The target is Mini-ribonuclease 3 from Clostridiaceae, a compact member of the RNase III family, and the chain used here may be a single domain of the protein.

Target sequence: MEKKDAINLNPLILAFVGDSTFENFVRERIIRRGTASLPHKLHIEAIRYVKAANQSYIMEVIESLLSEEEAYIYKRGRNMKSMTVPKNAKVIDYRRATGFEALIGYLFLTGEEKRLNEIMELSAKAIEERKDEAHRDMKGVNDNGQERRT

The site is mostly helical. It includes the target's hydrophobic Leu12, Ile13, Phe16 and Val17, polar Asp19, Ser20 and Glu101, and a loop bearing Met83 and Thr84. A 77-residue minibinder meets it with its first, second and fourth helices and one loop.

Starting binder: GDADVDEAVRLFARLAKHMSAANVRRAIRLVRRLSRRQRKRLVKRLAPYVDDGNKRFFFNVKEYILGLDDDDDDDDD

Co-folded model of the target and the binder:
Amino acid sequence: MEKKDAINLNPLILAFVGDSTFENFVRERIIRRGTASLPHKLHIEAIRYVKAANQSYIMEVIESLLSEEEAYIYKRGRNMKSMTVPKNAKVIDYRRATGFEALIGYLFLTGEEKRLNEIMELSAKAIEERKDEAHRDMKGVNDNGQERRT
Amino acid sequence: GDADVDEAVRLFARLAKHMSAANVRRAIRLVRRLSRRQRKRLVKRLAPYVDDGNKRFFFNVKEYILGLDDDDDDDDD
């Protein structure tokens, strides 16, 4: 898709494209790393990367690395008026996560494969290298509403 | 039945599992041809496809489809 067409797409289109794209990347990464050998463990490990609060954190880490065009797309998704926020999600985390997904969807639809993979790698590393997650990895956590014990 | 709603269900179910730019374009074009009543029926028929792994995908799809009523008001199409 041409950049001029993709840059003006409804951010929700970009976001649902980005959600599926990033989740596929995450699942392949978890399998390749050997950290989840069973389907339910794969799902639980994937939550670290795809949960709105954690994607909000990803944006805190990578926002300064974005081009002007990429930052524009992220902000369009983040600043979308609207829409109901899912129950149990903080509004700011949901909006930042929607912006993150819109960015991923944009890079996918425009065929920016090298940059797409670079951004997804940086995003996954941000989650994996998060210092406060080392203290939280051993807990089933319900305070964010999406993490569960197996 | 409504063949356009049936096809839209199949397209979004496929996109949840395998993302394709061509199928995105096809789905957008199809949804924009649906009436308001047909779009509500589409959203209802997508509900069985939702699971813990794709909740966010379908949430964004639902919000897009239902938001088209607002576009109709704004654009005066």
């Amino acid at each position: 898709m041409e950049k001029k067409d993709a840059i003006n797409l409804n951010p929700l289109i970009l976001a649902f494209v980005g959600d599926s794209t990033f989740e596929n990347f995450v699942r392949e990464r978890i399998i390749r790393r050997g950290t989840a050998s069973l389907p339910h463990k794969l799902h639980i490990e994937a939550i670290r990367y795809v949960k709105a609060a954690n994607q909000s954190y990803i944006m805190e880490v990578i926002e300064s690395l974005l081009s002007e065009e990429e930052a524009y797309i992220y902000k369009r998704g983040r600043n979308m008026k609207s829409m109901t926020v899912p129950k149990n999600a903080k509004v700011i985390d949901y909006r930042r996560a929607t912006g993150f997904e819109a960015l991923i969807g944009y890079l996918f639809l425009t065929g920016e494969e090298k940059r797409l993979n670079e951004i997804m790698e940086l995003s996954a590393k941000a989650i994996e290298e998060r210092k406060d997650e080392a203290h939280r990895d051993m807990k089933g956590v319900n305070d964010n509403g999406q993490e569960r014990r197996t | 039945g409504d063949a356009d709603v049936d096809e839209a269900v199949r397209l979004f179910a496929r996109l949840a599992k395998h993302m394709s730019a061509a199928n995105v374009r096809r789905a957008i074009r199809l949804v924009r041809r649906l009436s308001r009543r047909q779009r509500k029926r589409l959203v209802k028929r997508l509900a069985p496809y939702v699971d813990d792994g794709n909740k966010r995908f379908f949430f964004n799809v639902k919000e897009y489809i239902l938001g088209l009523d607002d576009d109709d008001d704004d654009d005066d199409d």

All structures and binding outcomes described here are computed, and none has been measured. Each mutant carries one swap and is compared with the parent sequence, meaning the best design up to that point.

The first mutant has histidine in place of the binder's Arg56, a fourth-helix residue that forms a salt bridge with the target's Glu101. Predicted affinity falls. Histidine only grazes the target's Asp19 and Glu101, probably because it is shorter and mostly uncharged. Arginine is retained.

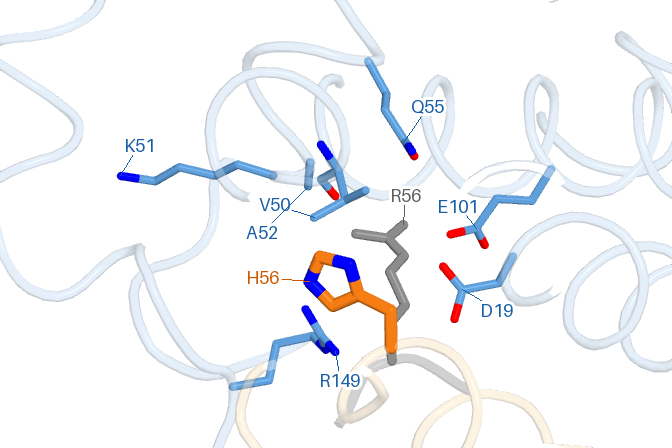
Histidine (orange) in place of the binder's Arg56 (gray), with target residues in blue, including Asp19 and Glu101. In every panel, a dashed line is a polar contact in that particular model; the discussion ignores those that don't recur across predictions.

Farther along that helix, tryptophan is tried in place of Tyr64, which rests against the target's Asn10, Leu12 and Ile13. The modelled interaction gets stronger. Tryptophan keeps those neighbours and also reaches the target's Phe16, suggesting that its larger ring covers the hydrophobic patch more fully. Trp64 becomes part of the parent sequence.

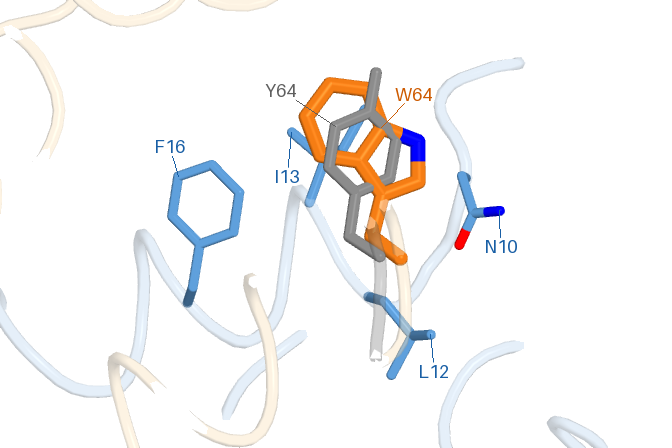
Tryptophan in place of Tyr64, beside the target's Asn10, Leu12, Ile13 and Phe16.

The binder's Met19, in the loop after the first helix, lies against the target's Val17, Ser20 and Phe108. With glutamine in its place, the mutant is disfavored by the calculation and is dropped. Glutamine keeps these contacts, touches the target's Thr21, and hydrogen-bonds to Ser20 and the backbone of Val17. The new bonds may not repay the cost of drawing an amide out of water into largely nonpolar surroundings.

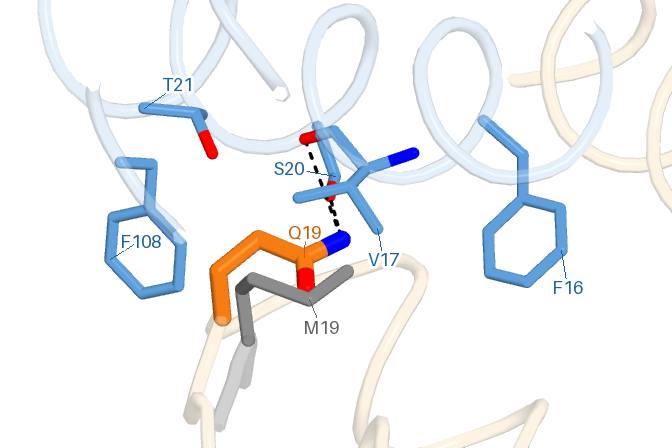
Glutamine in place of Met19, with the target's Val17, Ser20, Thr21 and Phe108.

Another mutant has tyrosine in place of the binder's Ala16, a first-helix residue in faint contact with the target's Ser20. Predicted affinity is essentially unchanged. A backbone hydrogen bond to Ser20 appears, but the ring finds no steady packing, so the added bulk seems to go unused. Alanine stays.

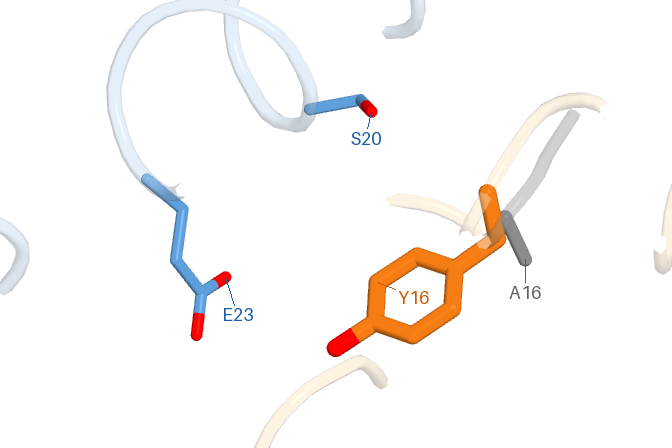
Tyrosine in place of Ala16, near the target's Ser20 and Glu23.

In the second helix, alanine is put in place of Ile28, which sits against the target's Ile13. The modelled interface deteriorates sharply. Alanine scarcely reaches Ile13, and the binder's Met19 and Val24 lose contact with the target's Ser20 and Leu109, respectively. Despite some new contacts from the fourth helix, removing this bulk appears to loosen the surrounding hydrophobic packing. Isoleucine is kept.

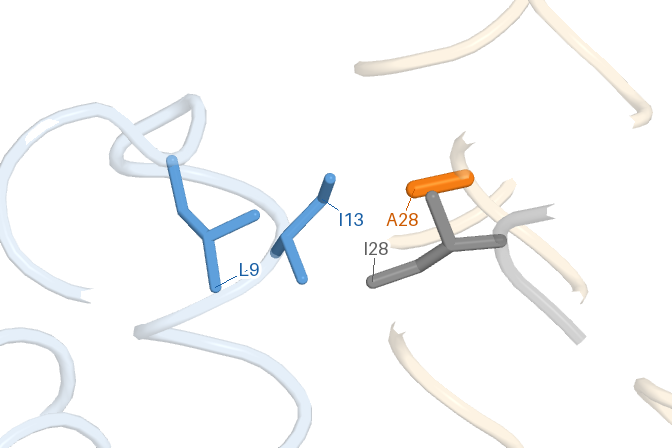
Alanine in place of Ile28, with the target's Leu9 and Ile13.

Asp70, in the binder's acidic tail, has no persistent partner on the target. With tyrosine in its place, the calculation shows no clear preference. The ring settles against the target's Met83, while the binder's Glu63 gains contact with Met83 and a hydrogen bond to Thr84. Contacts around a presumably mobile tail may be worth little, and the swap is not adopted.

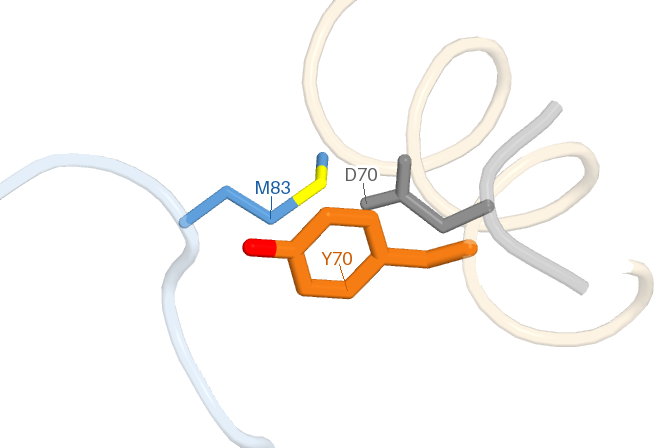
Tyrosine in place of Asp70, next to the target's Met83.

Tyrosine is next placed at the binder's position 56. In the current parent sequence, Arg56 pairs with the target's Glu101, lies against Ala52, and hydrogen-bonds to Gln55 and the backbone of Val50. The mutant is inferior by the score. Tyrosine trades that network for packing on the target's Pro86 and Tyr94; the binder's Asn60 also loses its bond to Glu101, and Trp64 its contact with Phe16. Together with the histidine result, this suggests that arginine's reach and positive charge both matter, and it remains.

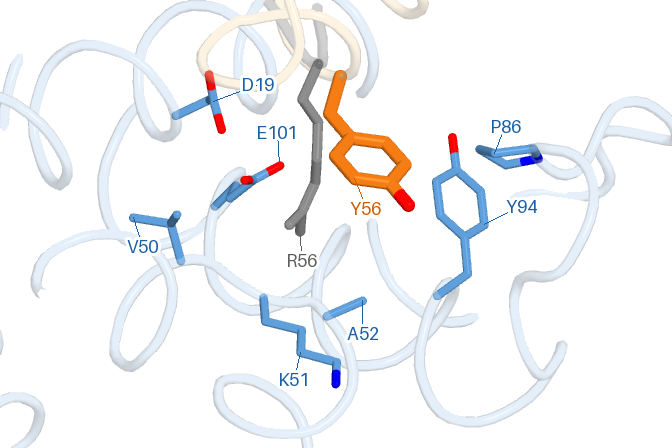
Tyrosine in place of Arg56, among target residues including Val50, Ala52, Pro86, Tyr94 and Glu101.

Glutamate is then tried in place of Gly67, a fourth-helix residue with no lasting target contact. The modelled interaction is about as strong as before. Glutamate hydrogen-bonds to the target's Asn10, but at the edge of the site such a bond probably does little more than replace one to water. The parent sequence keeps glycine.

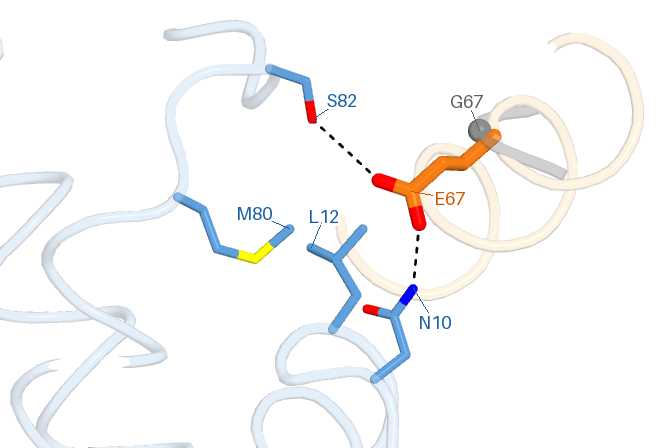
Glutamate in place of Gly67, near the target's Asn10, Leu12 and Ser82.

Phe57, in the same helix, leans on the target's Phe16 and Ser20. With leucine in its place, predicted affinity falls. Leucine touches both and adds packing and a backbone hydrogen bond with the target's Asp19. Neighbouring contacts shift: the binder's Leu15 and Met19 now meet Phe16, while Trp64 loses it and Glu63 loses the target's Leu12. The contacts alone do not explain the outcome, although an aromatic ring may fit Phe16 better. Phenylalanine is retained.

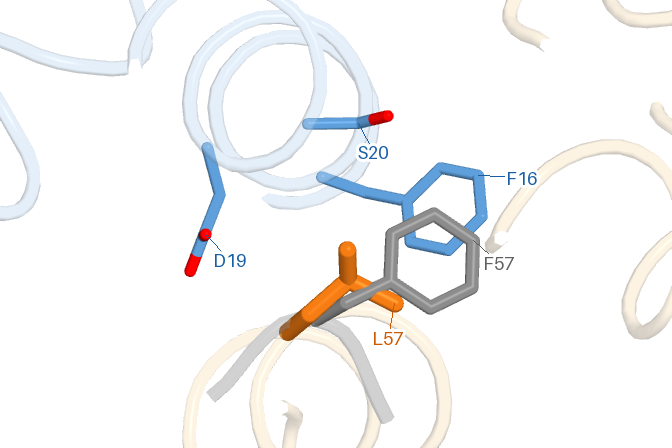
Leucine in place of Phe57, with the target's Phe16, Asp19 and Ser20.

In the first helix, tyrosine is substituted for the binder's Leu15, which only brushes the target's Ser20. The modelled interaction gets much weaker, and the swap is discarded. Tyrosine makes no sustained target contact, and the binder's Met19 comes away from the target's Val17, Ser20 and Phe108. Leucine therefore seems to act indirectly, supporting the neighbouring loop in a way the larger, more polar ring cannot.

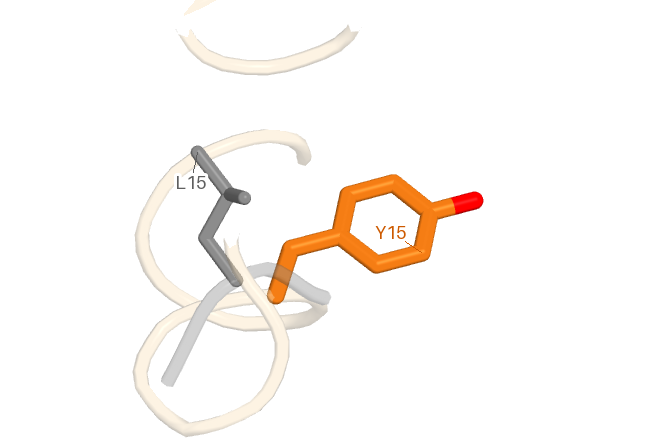
Tyrosine in place of Leu15, with no target residue close enough to be drawn.

Aspartate in place of Glu63 shortens a fourth-helix side chain that lies against the target's Leu12. The calculation disfavors this mutant. Aspartate still touches Leu12 and hydrogen-bonds to the target's Ser82, while the binder's Arg56 loses contact with Ala52. Since the charge is the same, length may be what matters, though the contacts offer no clear explanation. Glutamate stays.

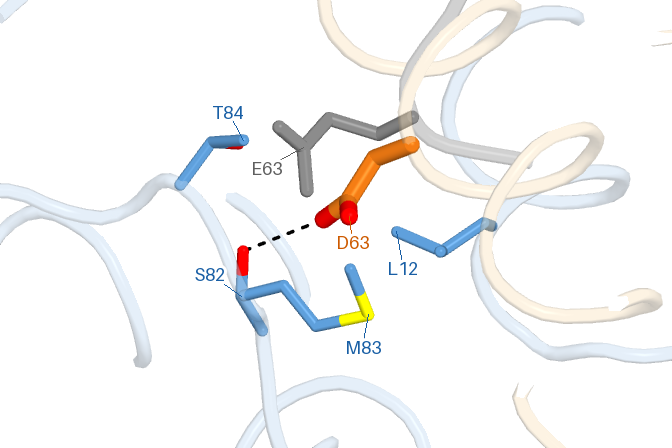
Aspartate in place of Glu63, with the target's Leu12, Ser82, Met83 and Thr84.

In the tail, glutamate is tried in place of Asp70, which lacks a steady target contact. Predicted affinity holds level. Like tyrosine, glutamate reaches the target's Met83, which supports the inference that this contact contributes little. The parent sequence is unchanged.

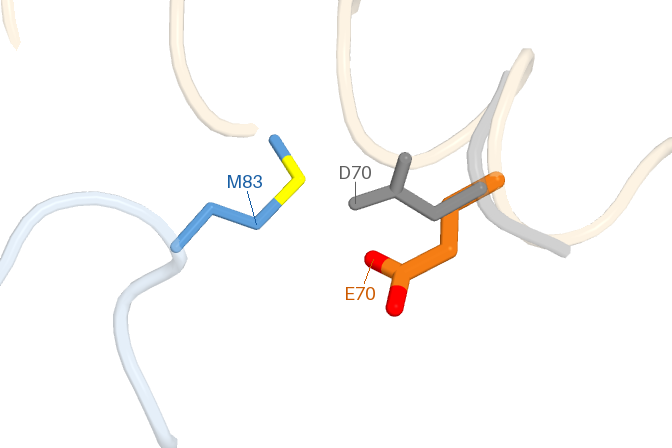
Glutamate in place of Asp70, beside the target's Met83.

Isoleucine is put in place of the binder's Met19, the loop residue touching the target's Val17, Ser20 and Phe108. The mutant is comparable to the parent sequence by the score. Isoleucine preserves those contacts and adds the target's Thr21. Glutamine reaches the same residues yet is disfavored, so nonpolar character appears to matter more here than exact shape. Methionine is kept.

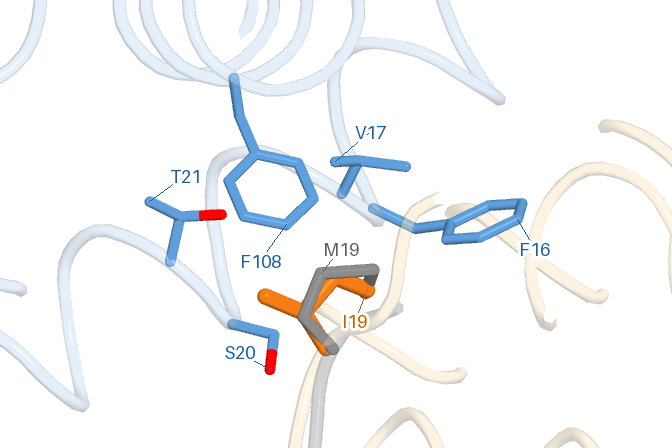
Isoleucine in place of Met19, with the target's Val17, Ser20, Thr21 and Phe108.

The binder's Asn23, in the second helix, makes no regular contact with the target. With tyrosine in its place, the modelled interface is neither better nor worse. Tyrosine also finds no partner, presumably because the position lies outside the interface, and it is not carried forward.

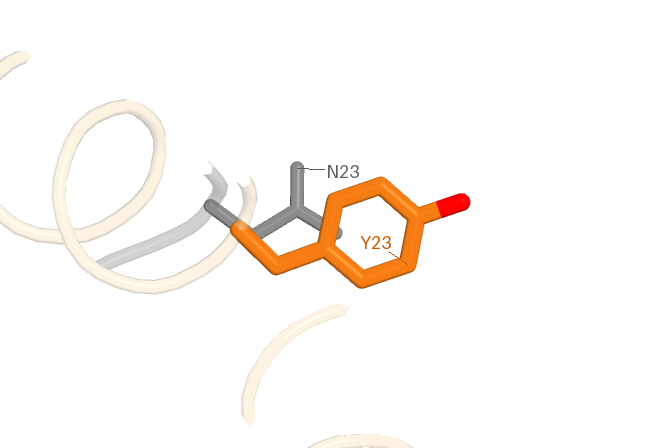
Tyrosine in place of Asn23, with no target residue near enough to be shown.

A further mutant has histidine in place of Asn60, a fourth-helix residue that touches the target's Phe16 and hydrogen-bonds to Glu101. Predicted affinity rises. Histidine preserves both interactions and extends to the target's Ala15, Tyr94 and Thr98. Its ring probably fills the space better while still offering the carboxylate a hydrogen-bond donor. His60 joins Trp64 in the parent sequence.

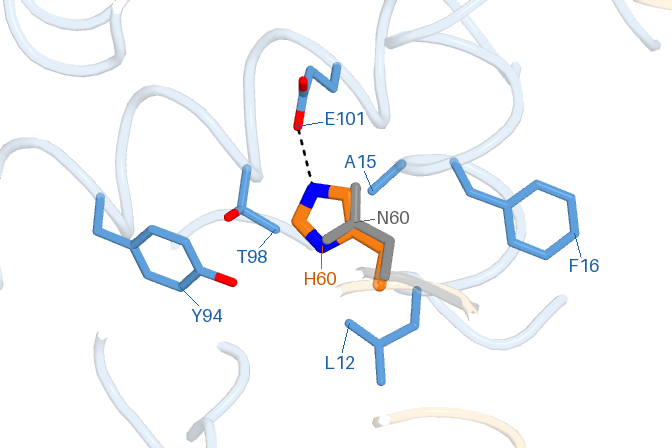
Histidine in place of Asn60, surrounded by the target's Leu12, Ala15, Phe16, Tyr94, Thr98 and Glu101.

Next to it, leucine is tried in place of Phe59, whose ring lies across the target's Thr84, Pro86 and Tyr94. The modelled interaction changes little. Leucine keeps only a glancing contact with Tyr94, while the binder's His60 gains contact with the target's Leu12. The lost packing may be of modest value, or the shift at His60 may offset it. Phenylalanine remains.

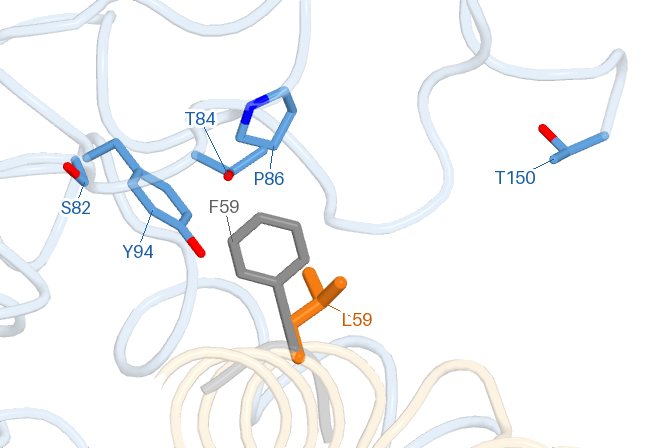
Leucine in place of Phe59, near the target's Thr84, Pro86 and Tyr94.

The best design overall has tryptophan in place of Tyr64 and histidine in place of Asn60. It is superior to the starting binder by the score, and its interface is predicted with confidence.

Final binder: GDADVDEAVRLFARLAKHMSAANVRRAIRLVRRLSRRQRKRLVKRLAPYVDDGNKRFFFHVKEWILGLDDDDDDDDD

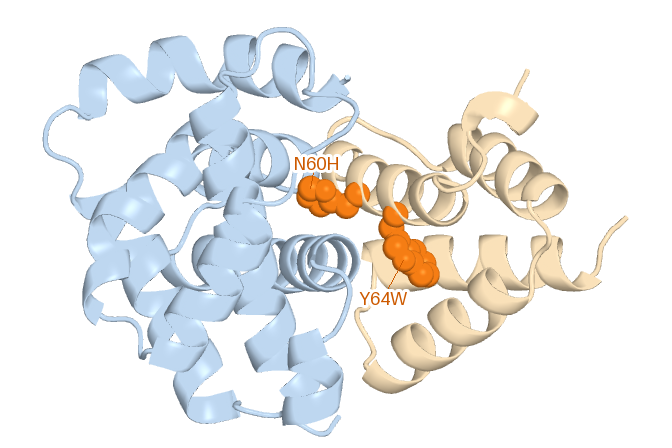
The whole final complex, with the target in pale blue, the binder in pale orange, and the binder's His60 and Trp64 as orange spheres.

Against this target, the predictions favor close nonpolar coverage of Leu12, Ile13, Phe16 and Val17. On the binder, that means tryptophan at position 64, phenylalanine at 57, a bulky aliphatic residue such as isoleucine at 28, and methionine or isoleucine at 19, apparently supported by leucine at 15. The binder's Phe12, Val24 and Val61 also lie on this surface but are untested. Beside it, the predictions favor arginine at 56, which pairs with the target's Asp19 and Glu101 in the final model, and histidine at 60, which combines packing with a hydrogen bond to Glu101. Glutamate is preferred to aspartate at 63.

The calculations argue against shrinking the binder's residues 28 or 57, placing a polar amide at 19, putting tyrosine at 15, or exchanging Arg56 for a ring. The swaps tried at binder positions 16, 23, 59, 67 and 70 make little predicted difference. An extra hydrogen bond or peripheral contact is not enough by itself: the predicted gains come from larger side chains that keep their existing interactions and add packing around the target's Phe16.